# Editing a minibinder against a bacterial RNA-binding protein

Target, a bacterial RNA-binding protein: MVELEKVLLNLVTPMVEEANSLDVRQMPSLNENEIILYVYAKSEDVARLIGRQGSMASALRQMMSIASRIEDKKITIKFETLTL

Starting binder: EKSAEEYIEEIESLSDKNGGELAKLLRKLIKQLEQLGVPEAAIESMLELVVAEVSEAVEDDDDDDDDAAVEALRSAIAPALKFAAAFRRLRQSQ

The predicted pose of the binder on its target:
Amino acid sequence: MVELEKVLLNLVTPMVEEANSLDVRQMPSLNENEIILYVYAKSEDVARLIGRQGSMASALRQMMSIASRIEDKKITIKFETLTL
Amino acid sequence: EKSAEEYIEEIESLSDKNGGELAKLLRKLIKQLEQLGVPEAAIESMLELVVAEVSEAVEDDDDDDDDAAVEALRSAIAPALKFAAAFRRLRQSQ
């Protein structure tokens, strides 16, 4: 079993300026065929993780999609800004 | 936690026929990731995904044919390099 939260955290940590505010969580889903991973970061770091025209988010999603065949589930990655 | 060399040993062991080619391809990927500046912890996490995918492809093959292993590894190389290139672009823009 691949630890998806840890993997995603390790991939995004070097991309952010405020790693102390960075958090990755798997959220509950009513759809058993889906894994939802949330990346929480400060606003400016969320923008970095999305990138121009979503190019960084696209690359992250493609890398994490490797786990779809391993887990036999759709993997969805969402980015959320911390509201402080 | 596994090192990059331990992942190479693991992937080589998945295939009697193609273990050498799998190891060679993975070593090349690792070197490319390092050259693009991907930190060790990220590389190790990427290798966890890649090796697990290859292992799953071998398990799903009903005759232990190693062609599935090589195909699985090759299909994972493009996403990994795309991620590394995007990472490099981010670093250069800062």

All structures and outcomes here are model predictions, and none has been checked by experiment.

## Ala41→Ile/Leu90→Phe

In the binder, Ala41 on helix 3 grazed the target's Asn10, while Leu90 on helix 4 lay against its Met15, Arg48 and Met56. With both replaced, the modelled interface improved, and this variant became the current lead.

Ile41 rested on Asn10, and Phe90 covered Met15 and Arg48. The larger hydrophobic side chains probably filled space better, though either edit could have supplied the gain.

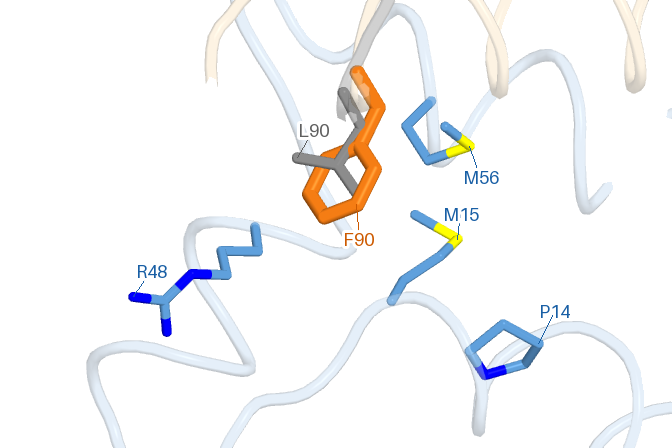
Leu90→Phe near target Met15, Arg48 and Met56, with the old side chain gray, the new one orange and target residues blue. In every panel, a dashed line is a polar contact in that particular model; the text counts only contacts that most of the models share.

## Asp60→Glu/Pro79→Lys

Binder Asp60 had no consistent target contact, and Pro79 only brushed the target's Gln62, Met63 and Ile66. The variant ranked about level with the current lead, which was kept.

Glu60 formed a salt bridge with target Arg69. Lys79 lay along Gln62 and Ile66 and hydrogen-bonded to Ser65. Exposed polar contacts compete with water, which may explain the lack of benefit.

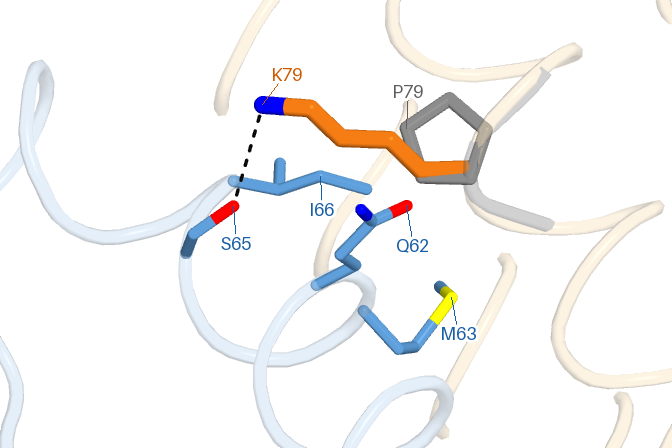
Pro79→Lys beside target Gln62, Ser65 and Ile66.

## Ala80→Met/Phe83→Ile

On binder helix 4, Ala80 touched target Met63, and Phe83 sat against Leu11, Met56 and Leu60. The modelled interface deteriorated, so neither edit was retained.

Met80 still met Met63, while Ile83 reached Leu11, Ala59, Leu60 and Met63. Binder Ser45 lost its hydrogen bond to target Asn10. Methionine may have crowded a tight spot, or isoleucine may have filled the hydrophobic patch less well than a ring.

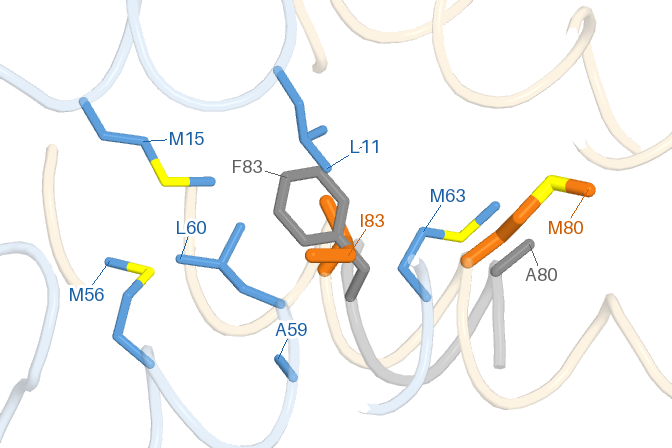
Phe83→Ile and Ala80→Met with target Leu11, Leu60 and Met63.

## Ser45→Ala/Phe83→Tyr

Binder Ser45 contacted target Val7 and hydrogen-bonded to Asn10; Phe83 occupied the patch around Leu11 and Leu60. The ranking was essentially unchanged, and the current lead stayed.

Ala45 traded the hydrogen bond for contact with target Leu11. Tyr83 touched Leu11, Met15 and Leu60 and hydrogen-bonded to the Leu11 backbone. Keeping an aromatic ring plausibly preserved the fit, although opposing effects could have cancelled.

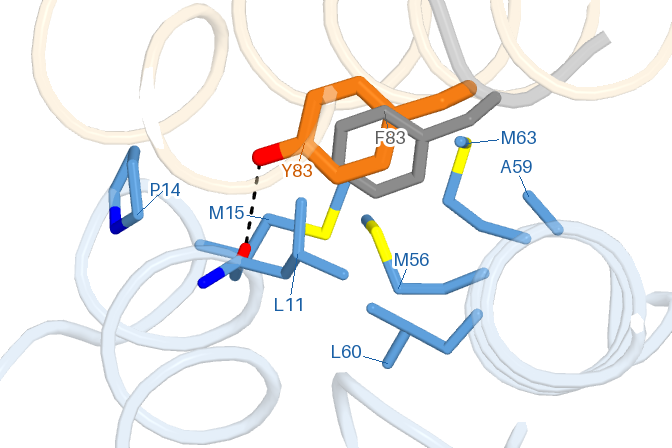
Phe83→Tyr among target Leu11, Met15 and Leu60.

## Ile41→Thr/Ala76→Met

The binder's Ile41 rested on target Asn10, and its Ala76 just reached Ile66. This pair ranked lower and was dropped.

Met76 made fuller contact with Ile66, but Thr41 scarcely met Asn10. The smaller, more polar threonine may have given up useful packing, though a cost from methionine could not be excluded.

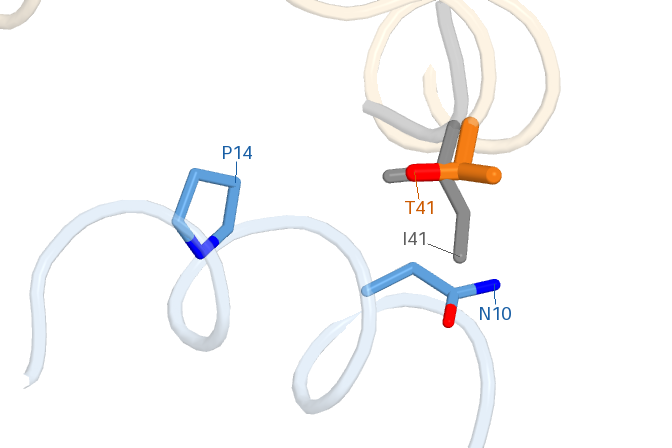
Ile41→Thr near target Asn10 and Pro14.

## Ala76→Glu/Phe83→Leu

Binder Ala76 skimmed target Ile66, while Phe83 engaged Leu11, Met56 and Leu60. The variant ranked far lower and was discarded.

The binder could not be placed reliably, so its new contacts were unknown. A charge beside hydrophobic Ile66 and removal of the ring at position 83 were both plausible causes.

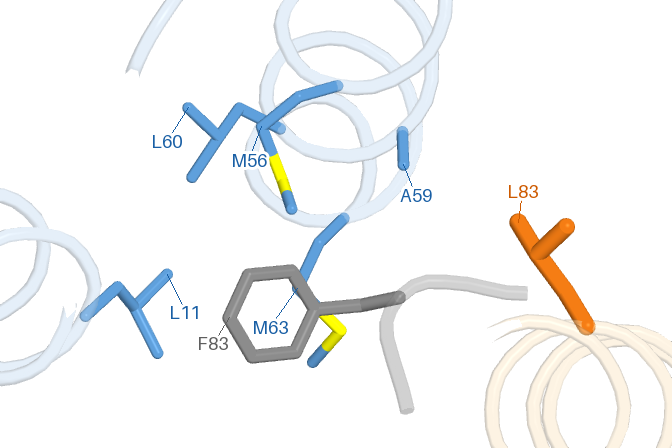
Phe83→Leu, laid onto the earlier design's pose, with target Leu11, Met56 and Leu60.

## Glu53→Tyr/Phe87→Gln

Binder Glu53 lay against target Ile66, Arg69 and Ile70 and formed a salt bridge with Arg69. Phe87 covered Pro14 and Met15. The modelled interface deteriorated sharply, and the current lead was kept.

No dependable arrangement of the complex emerged. Polar glutamine would be a poor cover for proline and methionine, and tyrosine may have been too bulky at position 53.

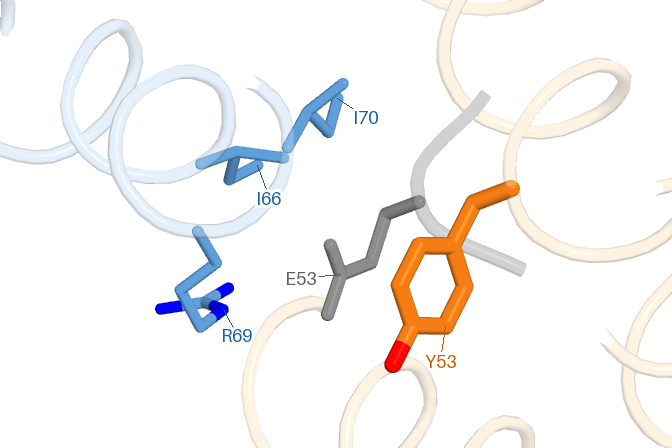
Glu53→Tyr, laid onto the earlier design's pose, by target Ile66, Arg69 and Ile70.

## Ala80→Tyr/Ala86→Leu

These two alanines on binder helix 4 touched target Met63 and Met56, respectively. The variant fell far below the current lead and was set aside.

Its position on the target was uncertain. An alanine already in contact often leaves little spare room, so either larger residue could have kept the helix from seating.

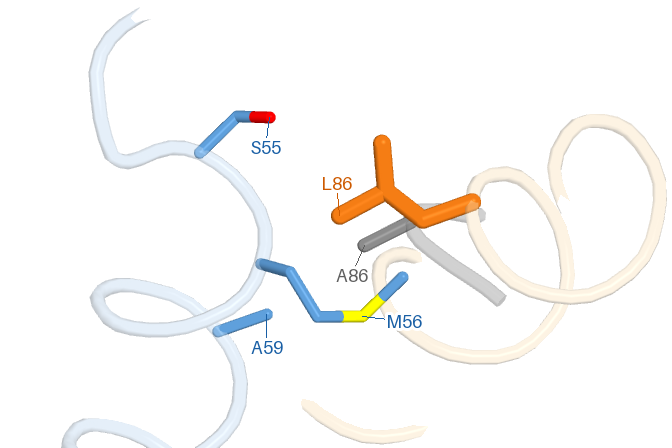
Ala86→Leu near target Ser55, Met56 and Ala59.

## Pro39→Gly/Ala52→Leu

Pro39, in a binder loop, leaned on target Pro14, while Ala52 on helix 3 lightly touched Val2 and Ile70. The result ranked lower and was not carried forward.

Leu52 pressed against Val2 and Ile70, but Gly39 had no lasting contact. The binder's Ala42 and Glu48 also lost touch with target Leu11 and Val2, respectively. Glycine may have loosened the loop, or leucine may have displaced helix 3.

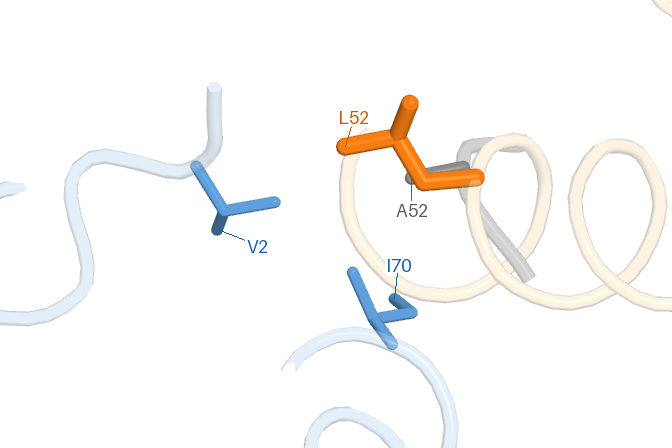
Ala52→Leu with target Val2 and Ile70.

## Glu53→Ser/Pro79→Lys

Binder Glu53 paired with target Arg69 and touched Ile66 and Ile70; Pro79 sat loosely by Gln62, Met63 and Ile66. The modelled interface improved, making this variant the current lead.

Ser53 touched only Ile70, giving up the salt bridge, while Lys79 again contacted Gln62 and Ile66 and hydrogen-bonded to Ser65. Binder Ala52 settled onto Ile70, and Glu56 and Ala57 onto Arg69, suggesting that a smaller residue let helix 3 sit closer. Lys79 had brought no gain alongside Glu60, which pointed toward serine or the combination without isolating either.

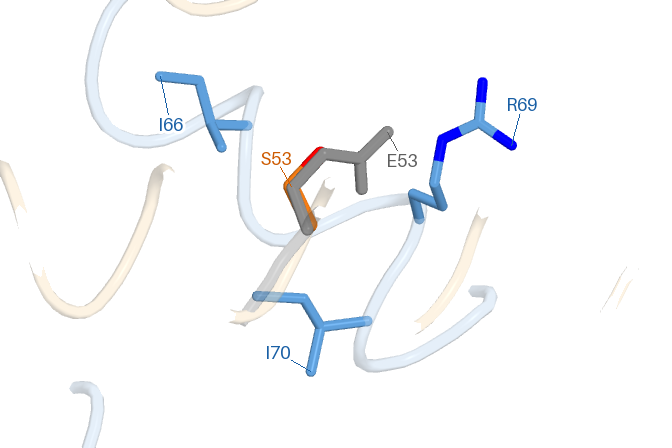
Glu53→Ser beside target Ile66, Arg69 and Ile70.

## Gly20→Lys/Ala57→Thr

Gly20, on binder helix 2, made no regular target contact, whereas Ala57 on helix 3 touched Arg69. The ranking hardly moved, and the edits were left out.

Lys20 likewise stayed off the target. Thr57 hydrogen-bonded to Arg69, and binder Asp60 formed a salt bridge with it. Once more, extra polar contacts to this arginine seemed to add little.

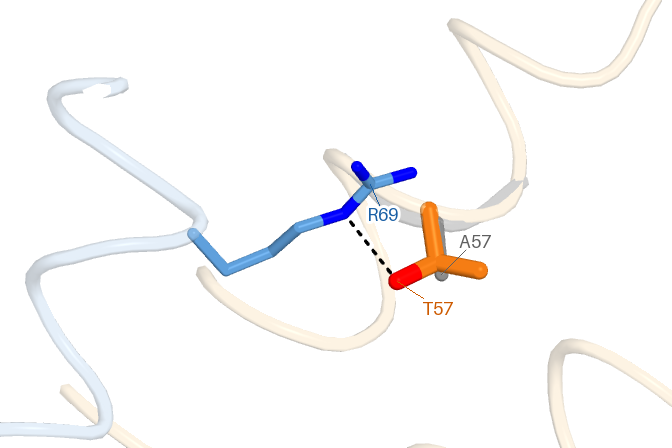
Ala57→Thr next to target Arg69.

## Ile30→Val/Ala72→Val

Binder Ile30 on helix 2 had no persistent target partner, and Ala72 on helix 4 grazed Arg69. The variant ranked much like the current lead and did not replace it.

Val30 remained outside the interface, while Val72 contacted Arg69 more fully. That added contact was probably too peripheral to matter.

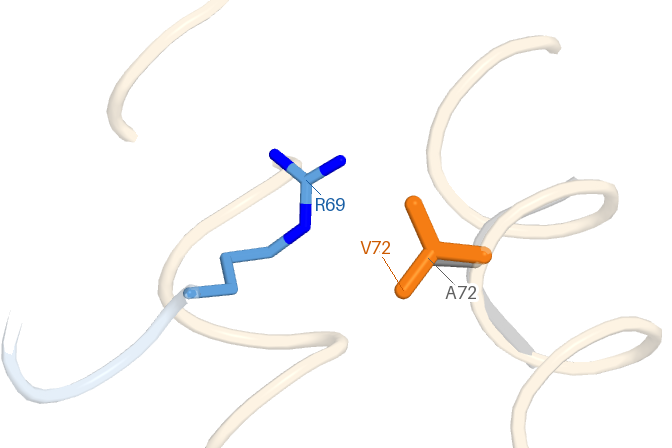
Ala72→Val near target Arg69.

## Ala80→Glu/Phe90→Tyr

Binder Ala80 faced target Met63, and Phe90 lay over Met15, Arg48 and Met56. The modelled interface deteriorated greatly, and both edits were abandoned.

The binder adopted a different pose. Glu80 formed a salt bridge with target Arg61, hydrogen-bonded to Gln62 and Ser65, and touched Ile66, while Tyr90 had no stable contact. The cost of burying a carboxylate against Met63 may have driven the move.

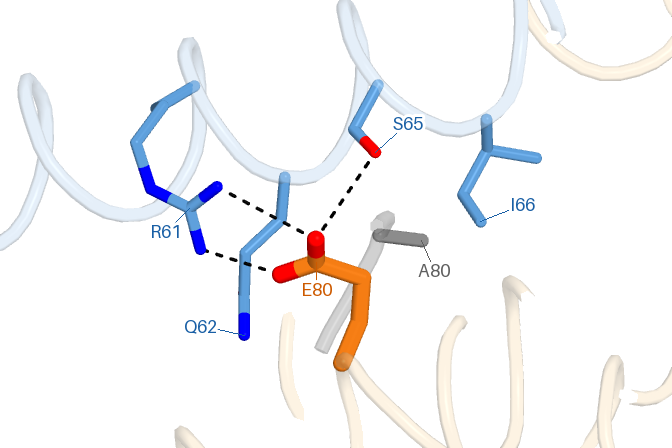
Ala80→Glu, with the old binder laid onto the new pose, near target Arg61, Gln62, Ser65 and Ile66.

## Lys79→Arg/Phe90→Tyr

Binder Lys79 contacted target Gln62, Ser65 and Ile66, and Phe90 spanned Met15, Arg48 and Met56. This variant ranked lower, leaving the current lead in place.

Arg79 kept Ile66 and the Ser65 hydrogen bond but lost Gln62. Tyr90 held Met15 and Arg48 and hydrogen-bonded to the Met15 backbone, but lost Met56. Either loss might have mattered. Because Tyr90 stayed at its site here, Glu80 was the likelier cause of the previous change in pose.

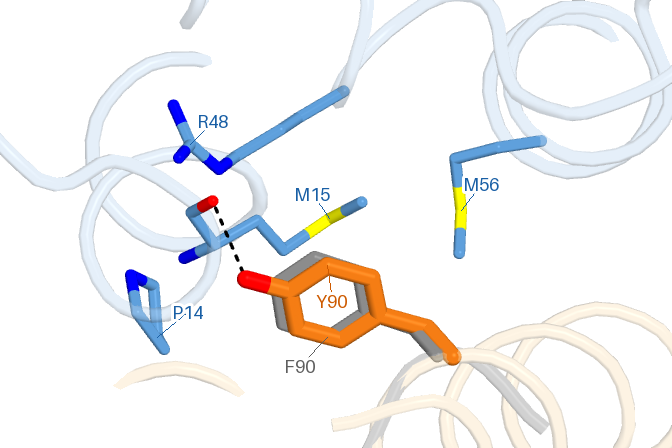
Phe90→Tyr with target Met15, Arg48 and Met56.

## Leu49→Phe/Phe90→Leu

Leu49 on binder helix 3 nestled against target Val7, Met63 and Met64, while Phe90 covered Met15, Arg48 and Met56. The pair ranked far lower and was rejected.

Leu90 kept the same partners, and Phe49 added Val2, Leu4, Ile66 and Ala67 to its own. However, binder Ala42 lost target Leu11, and Glu56 and Ala57 lost Arg69. The ring at 49 may have propped helix 3 away, and reverting position 90 may have added to the cost.

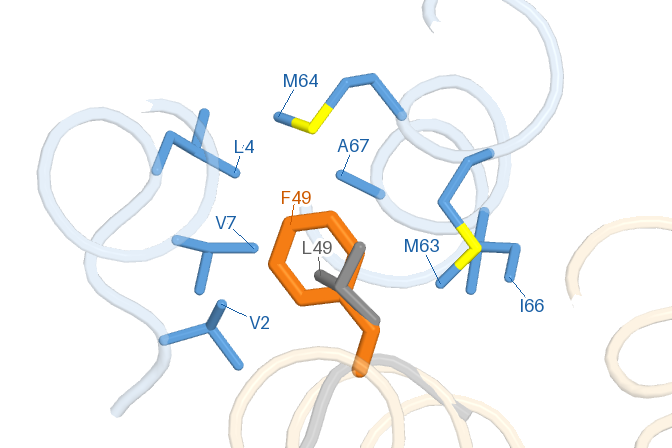
Leu49→Phe among target Val7, Met63, Met64 and Ile66.

## Ser53→Gly/Phe90→Ile

Binder Ser53 touched target Ile70, and Phe90 rested on Met15, Arg48 and Met56. The modelled interface deteriorated, so the current lead stood.

Gly53 only skimmed Ile66 and Ile70, and Ile90 lost Met15. Helix 3 also shed contacts with target Val2, Met64 and Arg69. Glycine may have weakened that helix, while isoleucine probably covered less surface than the ring.

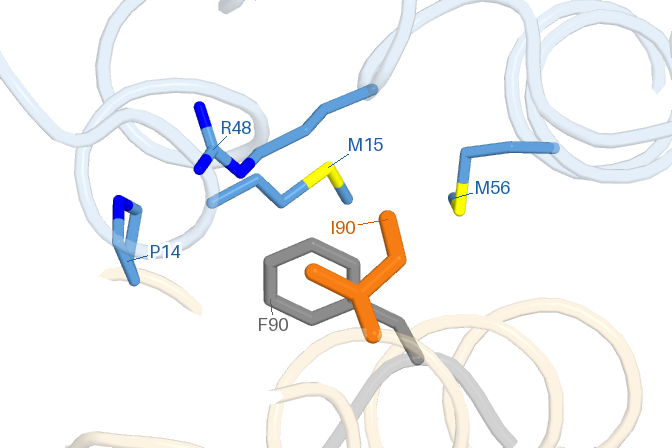
Phe90→Ile near target Met15, Arg48 and Met56.

## What the predictions favor

The best design carried Ala41→Ile/Glu53→Ser/Pro79→Lys/Leu90→Phe. It ranked far higher than the starting binder, and its interface was predicted with confidence.

Final binder: EKSAEEYIEEIESLSDKNGGELAKLLRKLIKQLEQLGVPEIAIESMLELVVASVSEAVEDDDDDDDDAAVEALRSAIAKALKFAAAFRRFRQSQ

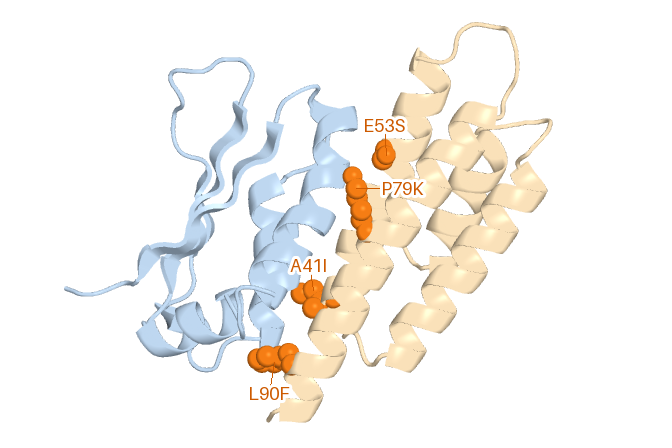
The final complex, with the target pale blue, the binder pale orange and side chains that differ from the start as orange spheres.

The predictions favored a largely hydrophobic face on binder helices 3 and 4. Met46 and Leu49 covered the target surface formed by Val7, Leu11, Met63 and Met64. An aromatic ring suited position 83, against target Leu11 and Leu60, and phenylalanines at 87 and 90 covered Pro14, Met15, Arg48 and Met56 between them. At the edges, the best design had binder Pro39 on target Pro14, Ile41 and Ser45 on Asn10, and Lys79 and Lys82 around Gln62.

Close approaches favored small binder residues: serine at 53 against target Ile70, and alanines at 80 and 86 against Met63 and Met56. Since edits came in pairs, these individual preferences remain inferences.

The models argued against added bulk at binder positions 49, 80 and 86, glycine at 39 or 53, new acidic residues facing target Met63 or Ile66, and removal of the interface's aromatic rings. Extra polar bonds to target Arg69 brought no predicted gain, and a close fit along both helices appeared to matter more.